# Mutating a minibinder against a YkvA family protein

The target is a YkvA family protein from Thermomicrobia.

Target sequence: MARVRNLDYRGFYELLRDDLAGYRGEFDEVVLLAPDYFRLLTNLLEDARVPRQARLQIAAALAYFVAPYDVEPEEVYGPLGYLDDLFVCTHVVRELRAMLPTEVLEAAWEAEFDLEATTDAVYERTKQRLGERAAGALAYVGLS

Starting binder sequence: DEEELDKYIEKKYDKLTVRFIVSDFIYSVENPDVISPDELEDKLEEYKEILEEIKERHDGSLAERIEIIINILEFLFEYYMEIIEE

The predicted pose of the binder on its target:
């Protein structure tokens, strides 16, 4: 089985939901969306309508999402560690709007919130929070 | 406790290794002018071996992340090969 969804994604999706269960704190309205964006990226990666260059960007964002944080006291940062992931993810989704029909993006989005508005809000909130680190996050995965 | 400190340091070092592998492999795939297909394949196999060793030392979240990372690296290599065939 070469597809990531059936063996690895399900376990990691549940891990994200468990990490975020009950989180009530700074940026909770943003970080709680991490499972939805993870699911969006995995659905897009499996969609044959997504062009090859976009698949590389999607896979890079997924790898960033999954890569372990180098958090020194990881317990202190907790769910806020997903802000970088959400910034990178929403950056990619915004790029995809220029490459894909809206129907393809909407079909992959399983949440009830509006995809376009939510993505723009998360992108701006995470970019602002990251400040100068935003460029570094994109450079880490070759997207700047 | 000295044993707990050693495990913490090992896990921290392993996390940095995993992050380096991810960043380097993505860079390689996105810059086909600097690496040949044979070199990228060798790199993939080397990185998979290292990731498997790290995965065996850990359980829980880190092991699950590494399993997914291995699959993603394989996906990236496959897409790289499709690009250069054009």

All structures and effects on binding here are a model's predictions, plausible guesses rather than measurements.

## Round 1

The first mutation is V to Y at position 18, in the binder's first helix, where valine rests against target P68. The result is a large predicted loss. The model can no longer place the binder reliably, perhaps because an aromatic ring needs more room than P68 leaves.

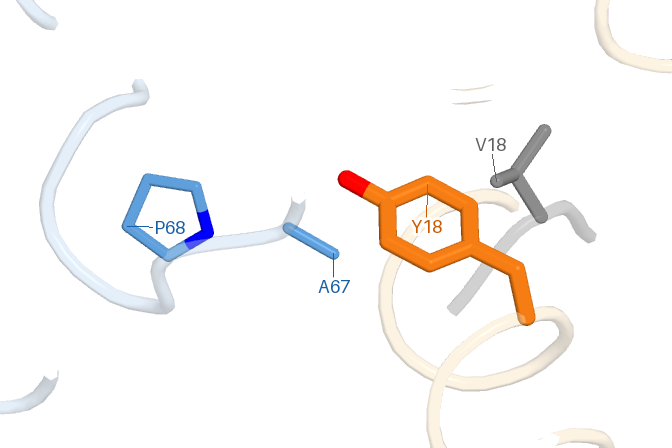
V to Y at binder position 18, with the old side chain in gray, the new one in orange and target A67 and P68 in blue. Only one of the repeated predictions is pictured each time, with dashes for its possible hydrogen bonds; the text follows the consensus of the predictions, so the two can differ.

## Round 2

In the binder's third helix, L to Q at position 76 replaces a leucine that contacts target A59. This is predicted to be harmful. Glutamine still reaches A59, but its polar amide is probably a poor partner for a methyl group.

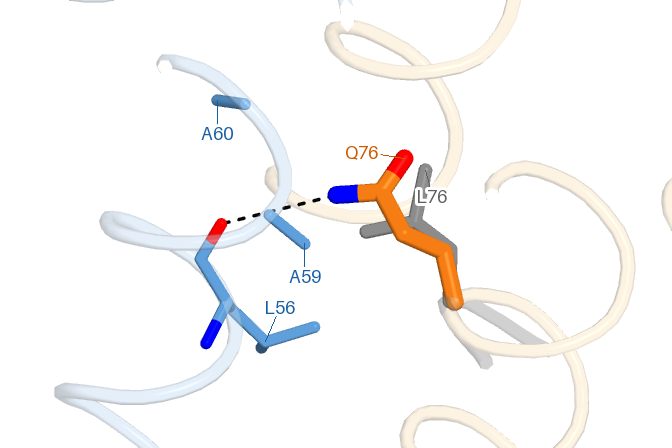
L to Q at position 76, with target L56, A59 and A60.

## Round 3

S to P at position 61 changes a third-helix serine that only grazes target L15. It is a predicted loss. Proline sits more firmly against L15, but it lacks a backbone NH and restricts the chain's geometry, which may cost more than the contact is worth.

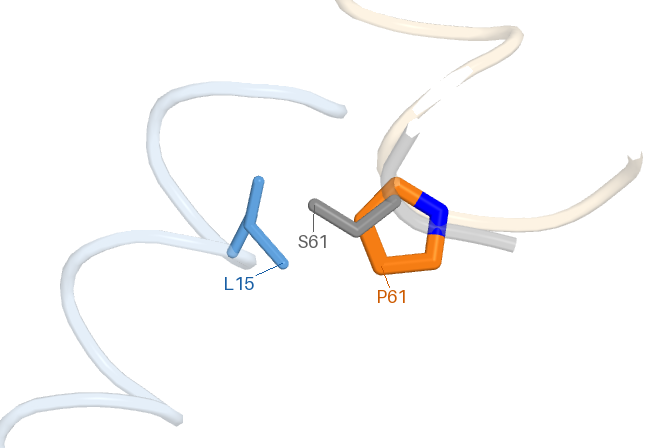
S to P at position 61, beside target L15.

## Round 4

Next comes R to L at position 65. This third-helix arginine lies against target F12, V66 and P68 and hydrogen bonds to the backbone of V66 and A67. The mutation is predicted to be very harmful, and no dependable binding mode remains. A leucine side chain cannot donate hydrogen bonds, so the likely cause is losing that hold on the target backbone.

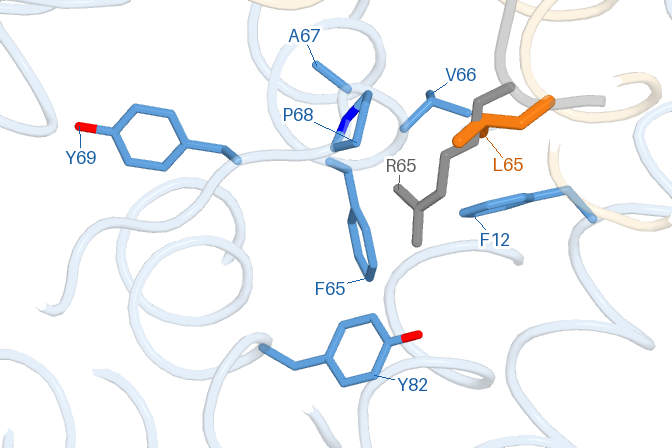
R to L at position 65, with target F12, V66, A67 and P68.

## Round 5

R to H at position 65 replaces the same arginine, with its links to the backbone of target V66 and A67. A large predicted loss follows, with the binder's placement uncertain. Histidine can donate a hydrogen bond, but it is probably too short to stand in for arginine.

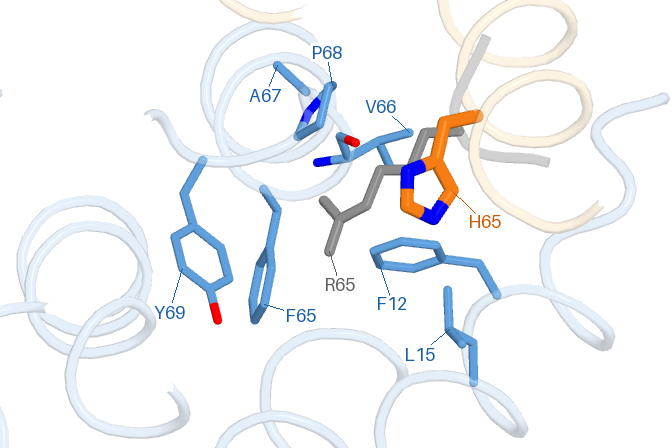
R to H at position 65, with target F12, L15 and F65 through Y69.

## Round 6

Two mutations come together: R to E at position 19 and I to K at position 69. Binder R19 contacts target P68, D70 and Y140, hydrogen bonding to the backbone of P68 and, through its own backbone, to Y140. Binder I69 leans on target V66.

The pair is predicted to be very harmful and yields no convincing complex. An acid near target D70 and a charge against nonpolar V66 are both plausible causes, which this round cannot separate.

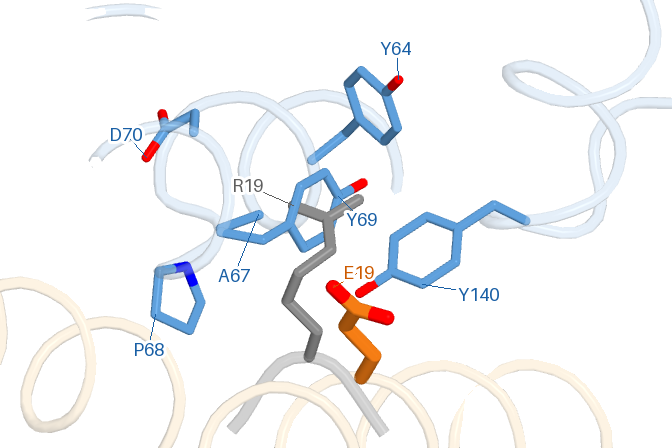
R to E at position 19, with target P68, Y69, D70 and Y140.

## Round 7

S to R at position 61 revisits the serine that skims target L15. The outcome is a predicted loss. Arginine contacts L15 and forms a salt bridge with target D19, while far away, binder E86 stops packing against target R52. As with proline, more local contact does not pay, and here the larger residue may shift how the helix lies.

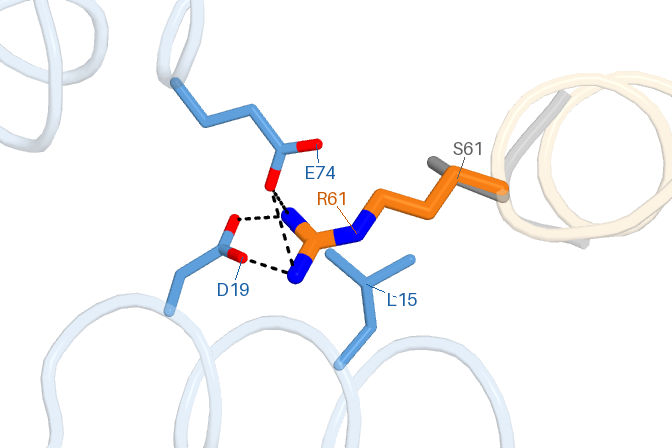
S to R at position 61, with target L15, D19 and E74.

## Round 8

This round combines I to L at position 72 with E to Q at position 86. Binder I72 nestles among target A59, L62 and A63, and the terminal E86 forms a salt bridge with target R52.

Together they are predicted to be harmful. Leucine keeps L62 and A63 but loses A59, and neutral glutamine only brushes R52. The altered branching, the missing charge or both could be responsible.

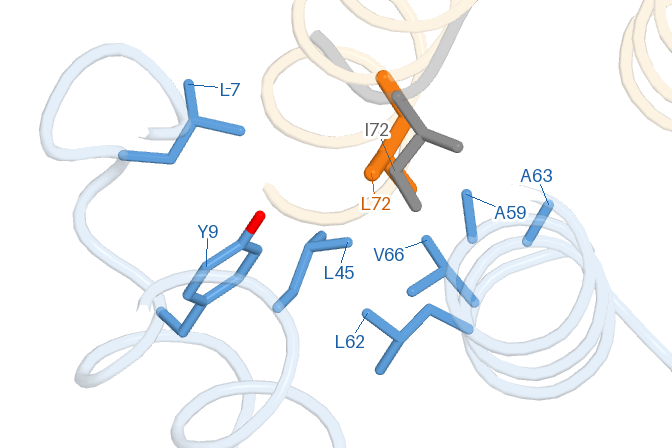
I to L at position 72, with target A59, L62, A63 and V66.

## Round 9

R to M at position 65 puts a flexible, uncharged chain where arginine meets target F12 and V66 through P68. This is a large predicted loss, with no trustworthy docked arrangement. Leucine, histidine and methionine now all suggest that the site needs arginine's combination of reach and hydrogen bonding.

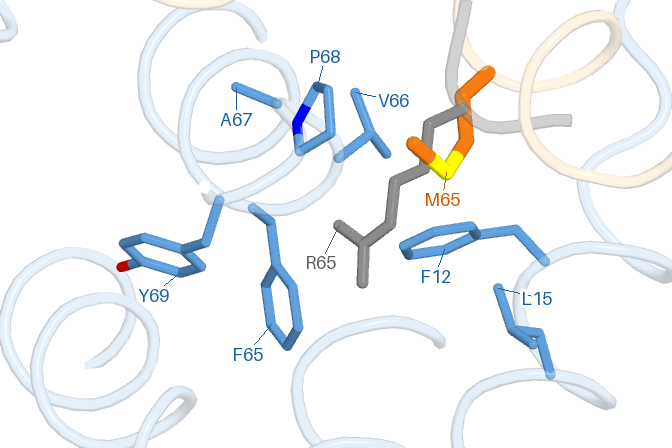
R to M at position 65, with target F12, V66, A67 and P68.

## Round 10

V to K at position 29 alters a first-helix valine in marginal contact with target L56. It is predicted to be very harmful. The model finds no settled complex, possibly because a long, charged side chain fits badly beside that leucine.

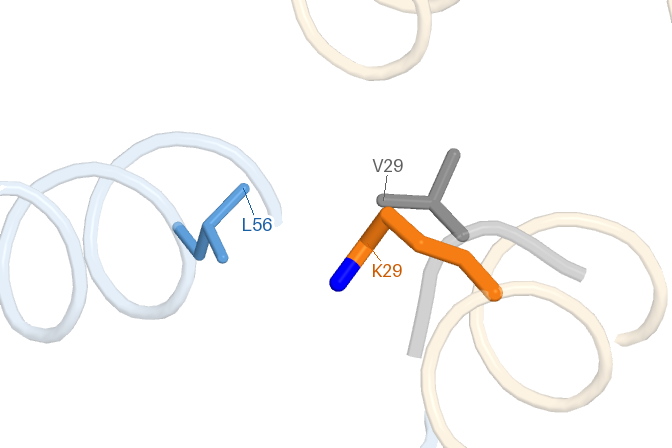
V to K at position 29, beside target L56.

## Round 11

K to L at position 15 replaces a first-helix lysine lying against target P68. The predicted loss is large, and the binding mode becomes uncertain. Leucine ought to suit a proline ring, so the contacts do not explain this result.

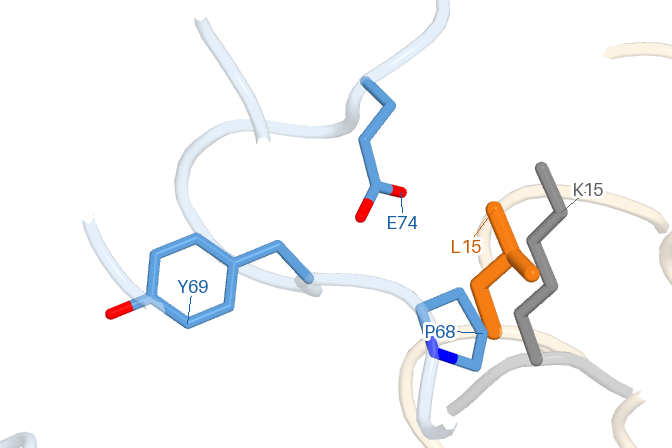
K to L at binder position 15, with target P68, Y69 and E74.

## Round 12

R to E at position 19 returns, now with L to Y at position 62. Both original residues touch target P68, and the arginine also reaches target D70 and Y140.

The combination is a predicted loss. Binder E19 lies against target Y69 and Y140 without the former hydrogen bonds, while binder Y62 keeps the P68 contact. Elsewhere, binder S61 settles onto target L15 and binder E86 stops packing against target R52. The missing hydrogen bonds may matter, though neither mutation is isolated. The milder outcome hints that lysine at position 69 contributes to the loss in round 6.

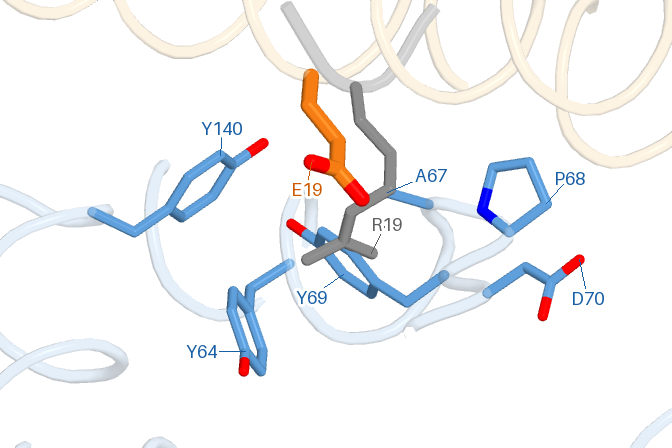
R to E at position 19, with target P68, Y69, D70 and Y140.

## Round 13

R to F at position 19 changes only the arginine that spans target P68, D70 and Y140. It is predicted to be harmful. Like glutamate, phenylalanine contacts target Y69 and Y140 without the hydrogen bonds. At target R52, binder E82 gains a salt bridge and binder E86 loses its packing. Aromatic contact apparently cannot replace arginine's grip on the loop around P68.

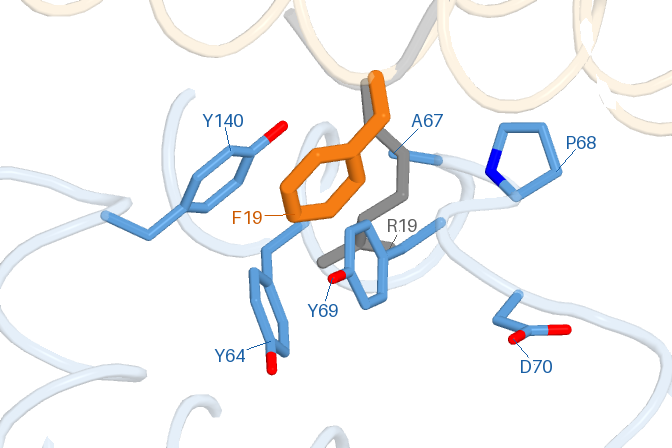
R to F at position 19, with target P68, Y69, D70 and Y140.

## Round 14

The mutations are K to T at position 12 and E to D at position 64. Binder K12 just reaches target E72, and binder E64 grazes target G11 and L15.

A large predicted loss results, leaving no reliable placement. Such light contacts do not account for it. Both new residues favor helices less than those they replace, so the cost may lie in the binder's own fold.

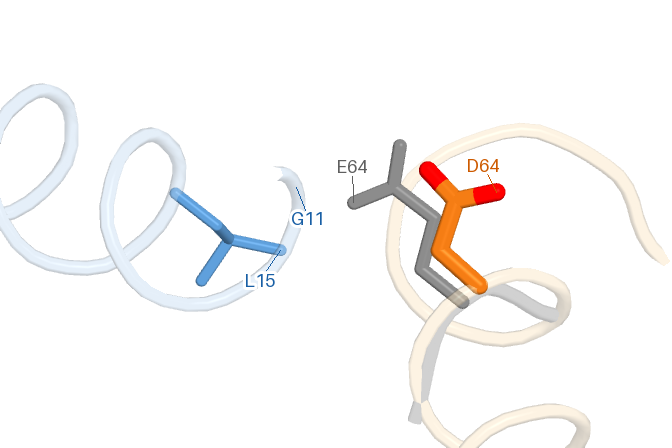
E to D at position 64, with target G11 and L15.

## Round 15

Y to D at position 79 replaces a third-helix tyrosine that lies against target R55 and L56 and hydrogen bonds to R55. This is predicted to be helpful. Aspartate makes a salt bridge with R55 and contacts target R52, so a compact acid probably complements this positive patch better than the ring does. The variant replaces the starting sequence as the working design.

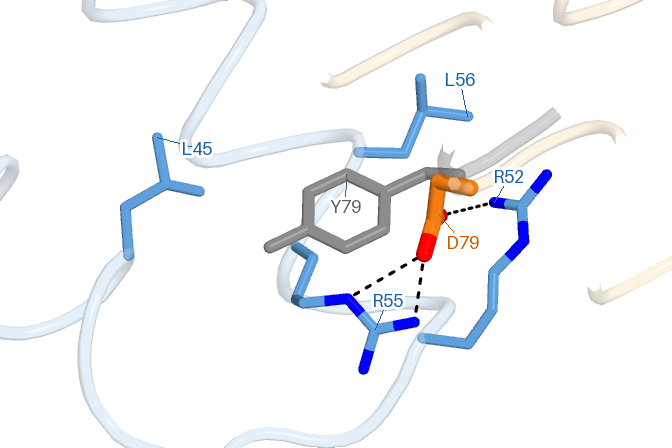
Y to D at position 79, with target R52, R55 and L56.

## Round 16

On that background, V to I at position 29 enlarges the valine that brushes target L56. The outcome is a predicted loss. Isoleucine makes only glancing contact with target R52 and L56, and binder E30 comes away from target G142. Taken with the lysine result, this suggests that position 29 tolerates extra bulk poorly.

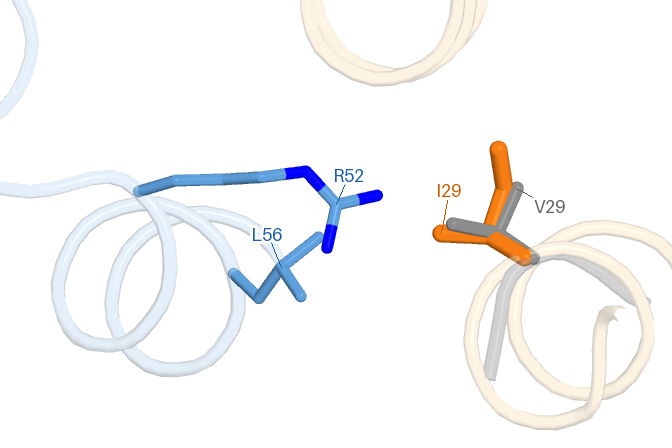
V to I at position 29, with target R52 and L56.

## Round 17

L to A at position 76 shortens the leucine resting on target A59. It brings a large predicted gain and joins D79 in the working design.

Alanine itself hardly reaches target L56 and A59, but the binder's first helix gains contacts: I26 with target A63, Y27 with target G142 and E30 with target A60. Binder R65 gives up a hydrogen bond to the backbone of target F65, and binder F75 leaves target R55. Leucine may act as a wedge whose removal lets the first helix settle closer. Glutamine, similarly bulky and also polar, would offer no such relief.

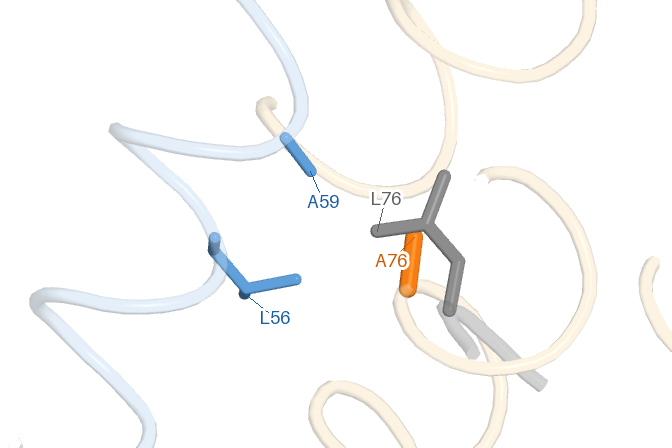
L to A at position 76, with target L56 and A59.

## Round 18

V to I at position 18 adds a carbon to the valine against target P68. The mutation is predicted to be harmful. Isoleucine keeps that contact, but binder E30 loses target A60, and binder N31 and R65 lose hydrogen bonds to the backbone of target G142 and A67, respectively. As with tyrosine, added volume here probably pushes the surfaces apart.

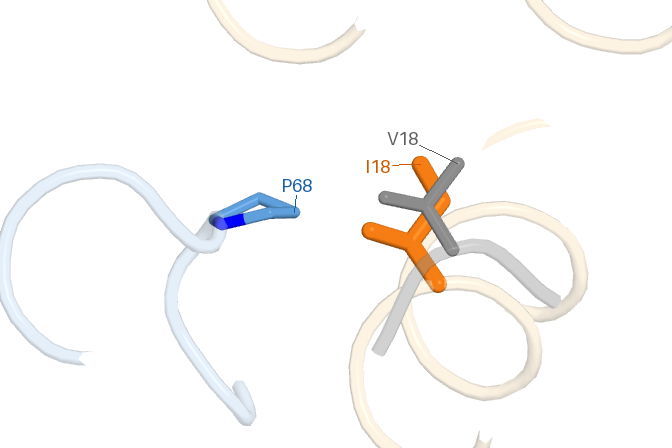
V to I at position 18, beside target P68.

## Round 19

A to R at position 63 accompanies E to L at position 64. Binder A63 has no lasting contact with the target, while E64 in the working design skims target G11 and F12.

The pair is a predicted gain, and both mutations are kept. Binder L64 packs against G11 and F12, whereas binder R63 finds no consistent partner on the target. New nonpolar packing is a plausible reason, but neither mutation is tested alone, so the credit belongs to the pair.

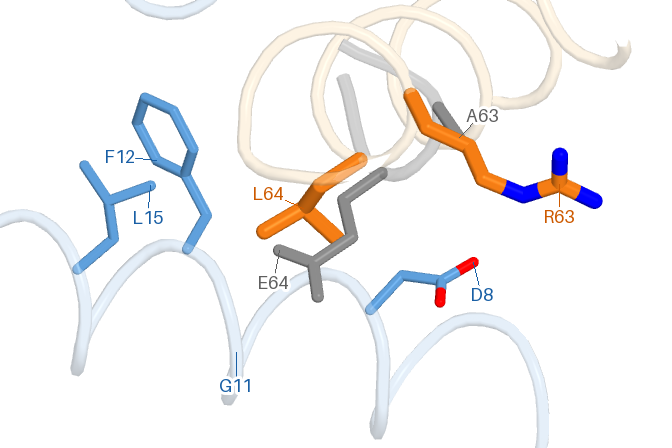
E to L at position 64 and A to R at position 63, with target D8, G11, F12 and L15.

## The final design

The best design is the one from round 19, a large predicted gain over the start with a confidently modelled interface. It carries A to R at position 63, E to L at position 64, L to A at position 76 and Y to D at position 79.

Final sequence: DEEELDKYIEKKYDKLTVRFIVSDFIYSVENPDVISPDELEDKLEEYKEILEEIKERHDGSLRLRIEIIINILEFAFEDYMEIIEE

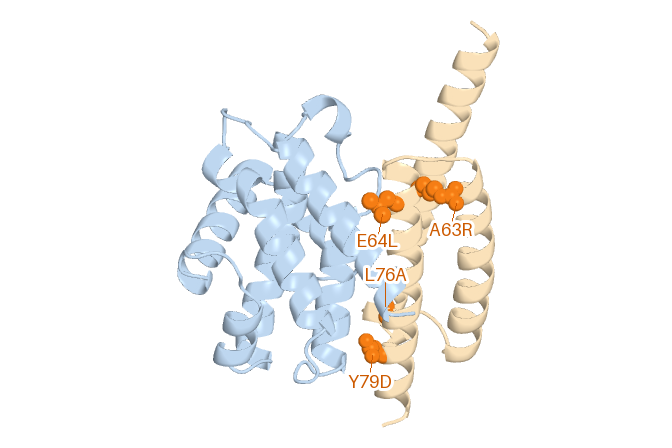
The whole final complex, with the target in pale blue, the binder in pale orange and side chains that differ from the start as orange spheres.

## What this target wants from a binder

The predictions favor arginine at binder positions 65 and 19, beside the target's P68 loop. R65 looks especially important, probably because it hydrogen bonds to the backbone of target V66 and A67. Binder K15, V18 and L62 also surround that proline, with lysine preferred to leucine at 15.

Nonpolar binder residues V22, I26, I68, I69, I72 and F75 cover the target helix from A59 to V66, while binder S23 and N31 hydrogen bond to the backbone of target Y140 and G142. The predictions also favor a small residue at 76 and an acid at 79, facing target R52 and R55. Leucine at 64, against target G11 and F12, is favored in combination with arginine at 63.

They disfavor replacing R19 or R65, enlarging the valines at 18 and 29, and putting proline or arginine at 61 or glutamine at 76. On this surface, how the two helices sit together appears to matter more to predicted binding than extra contact from a single side chain.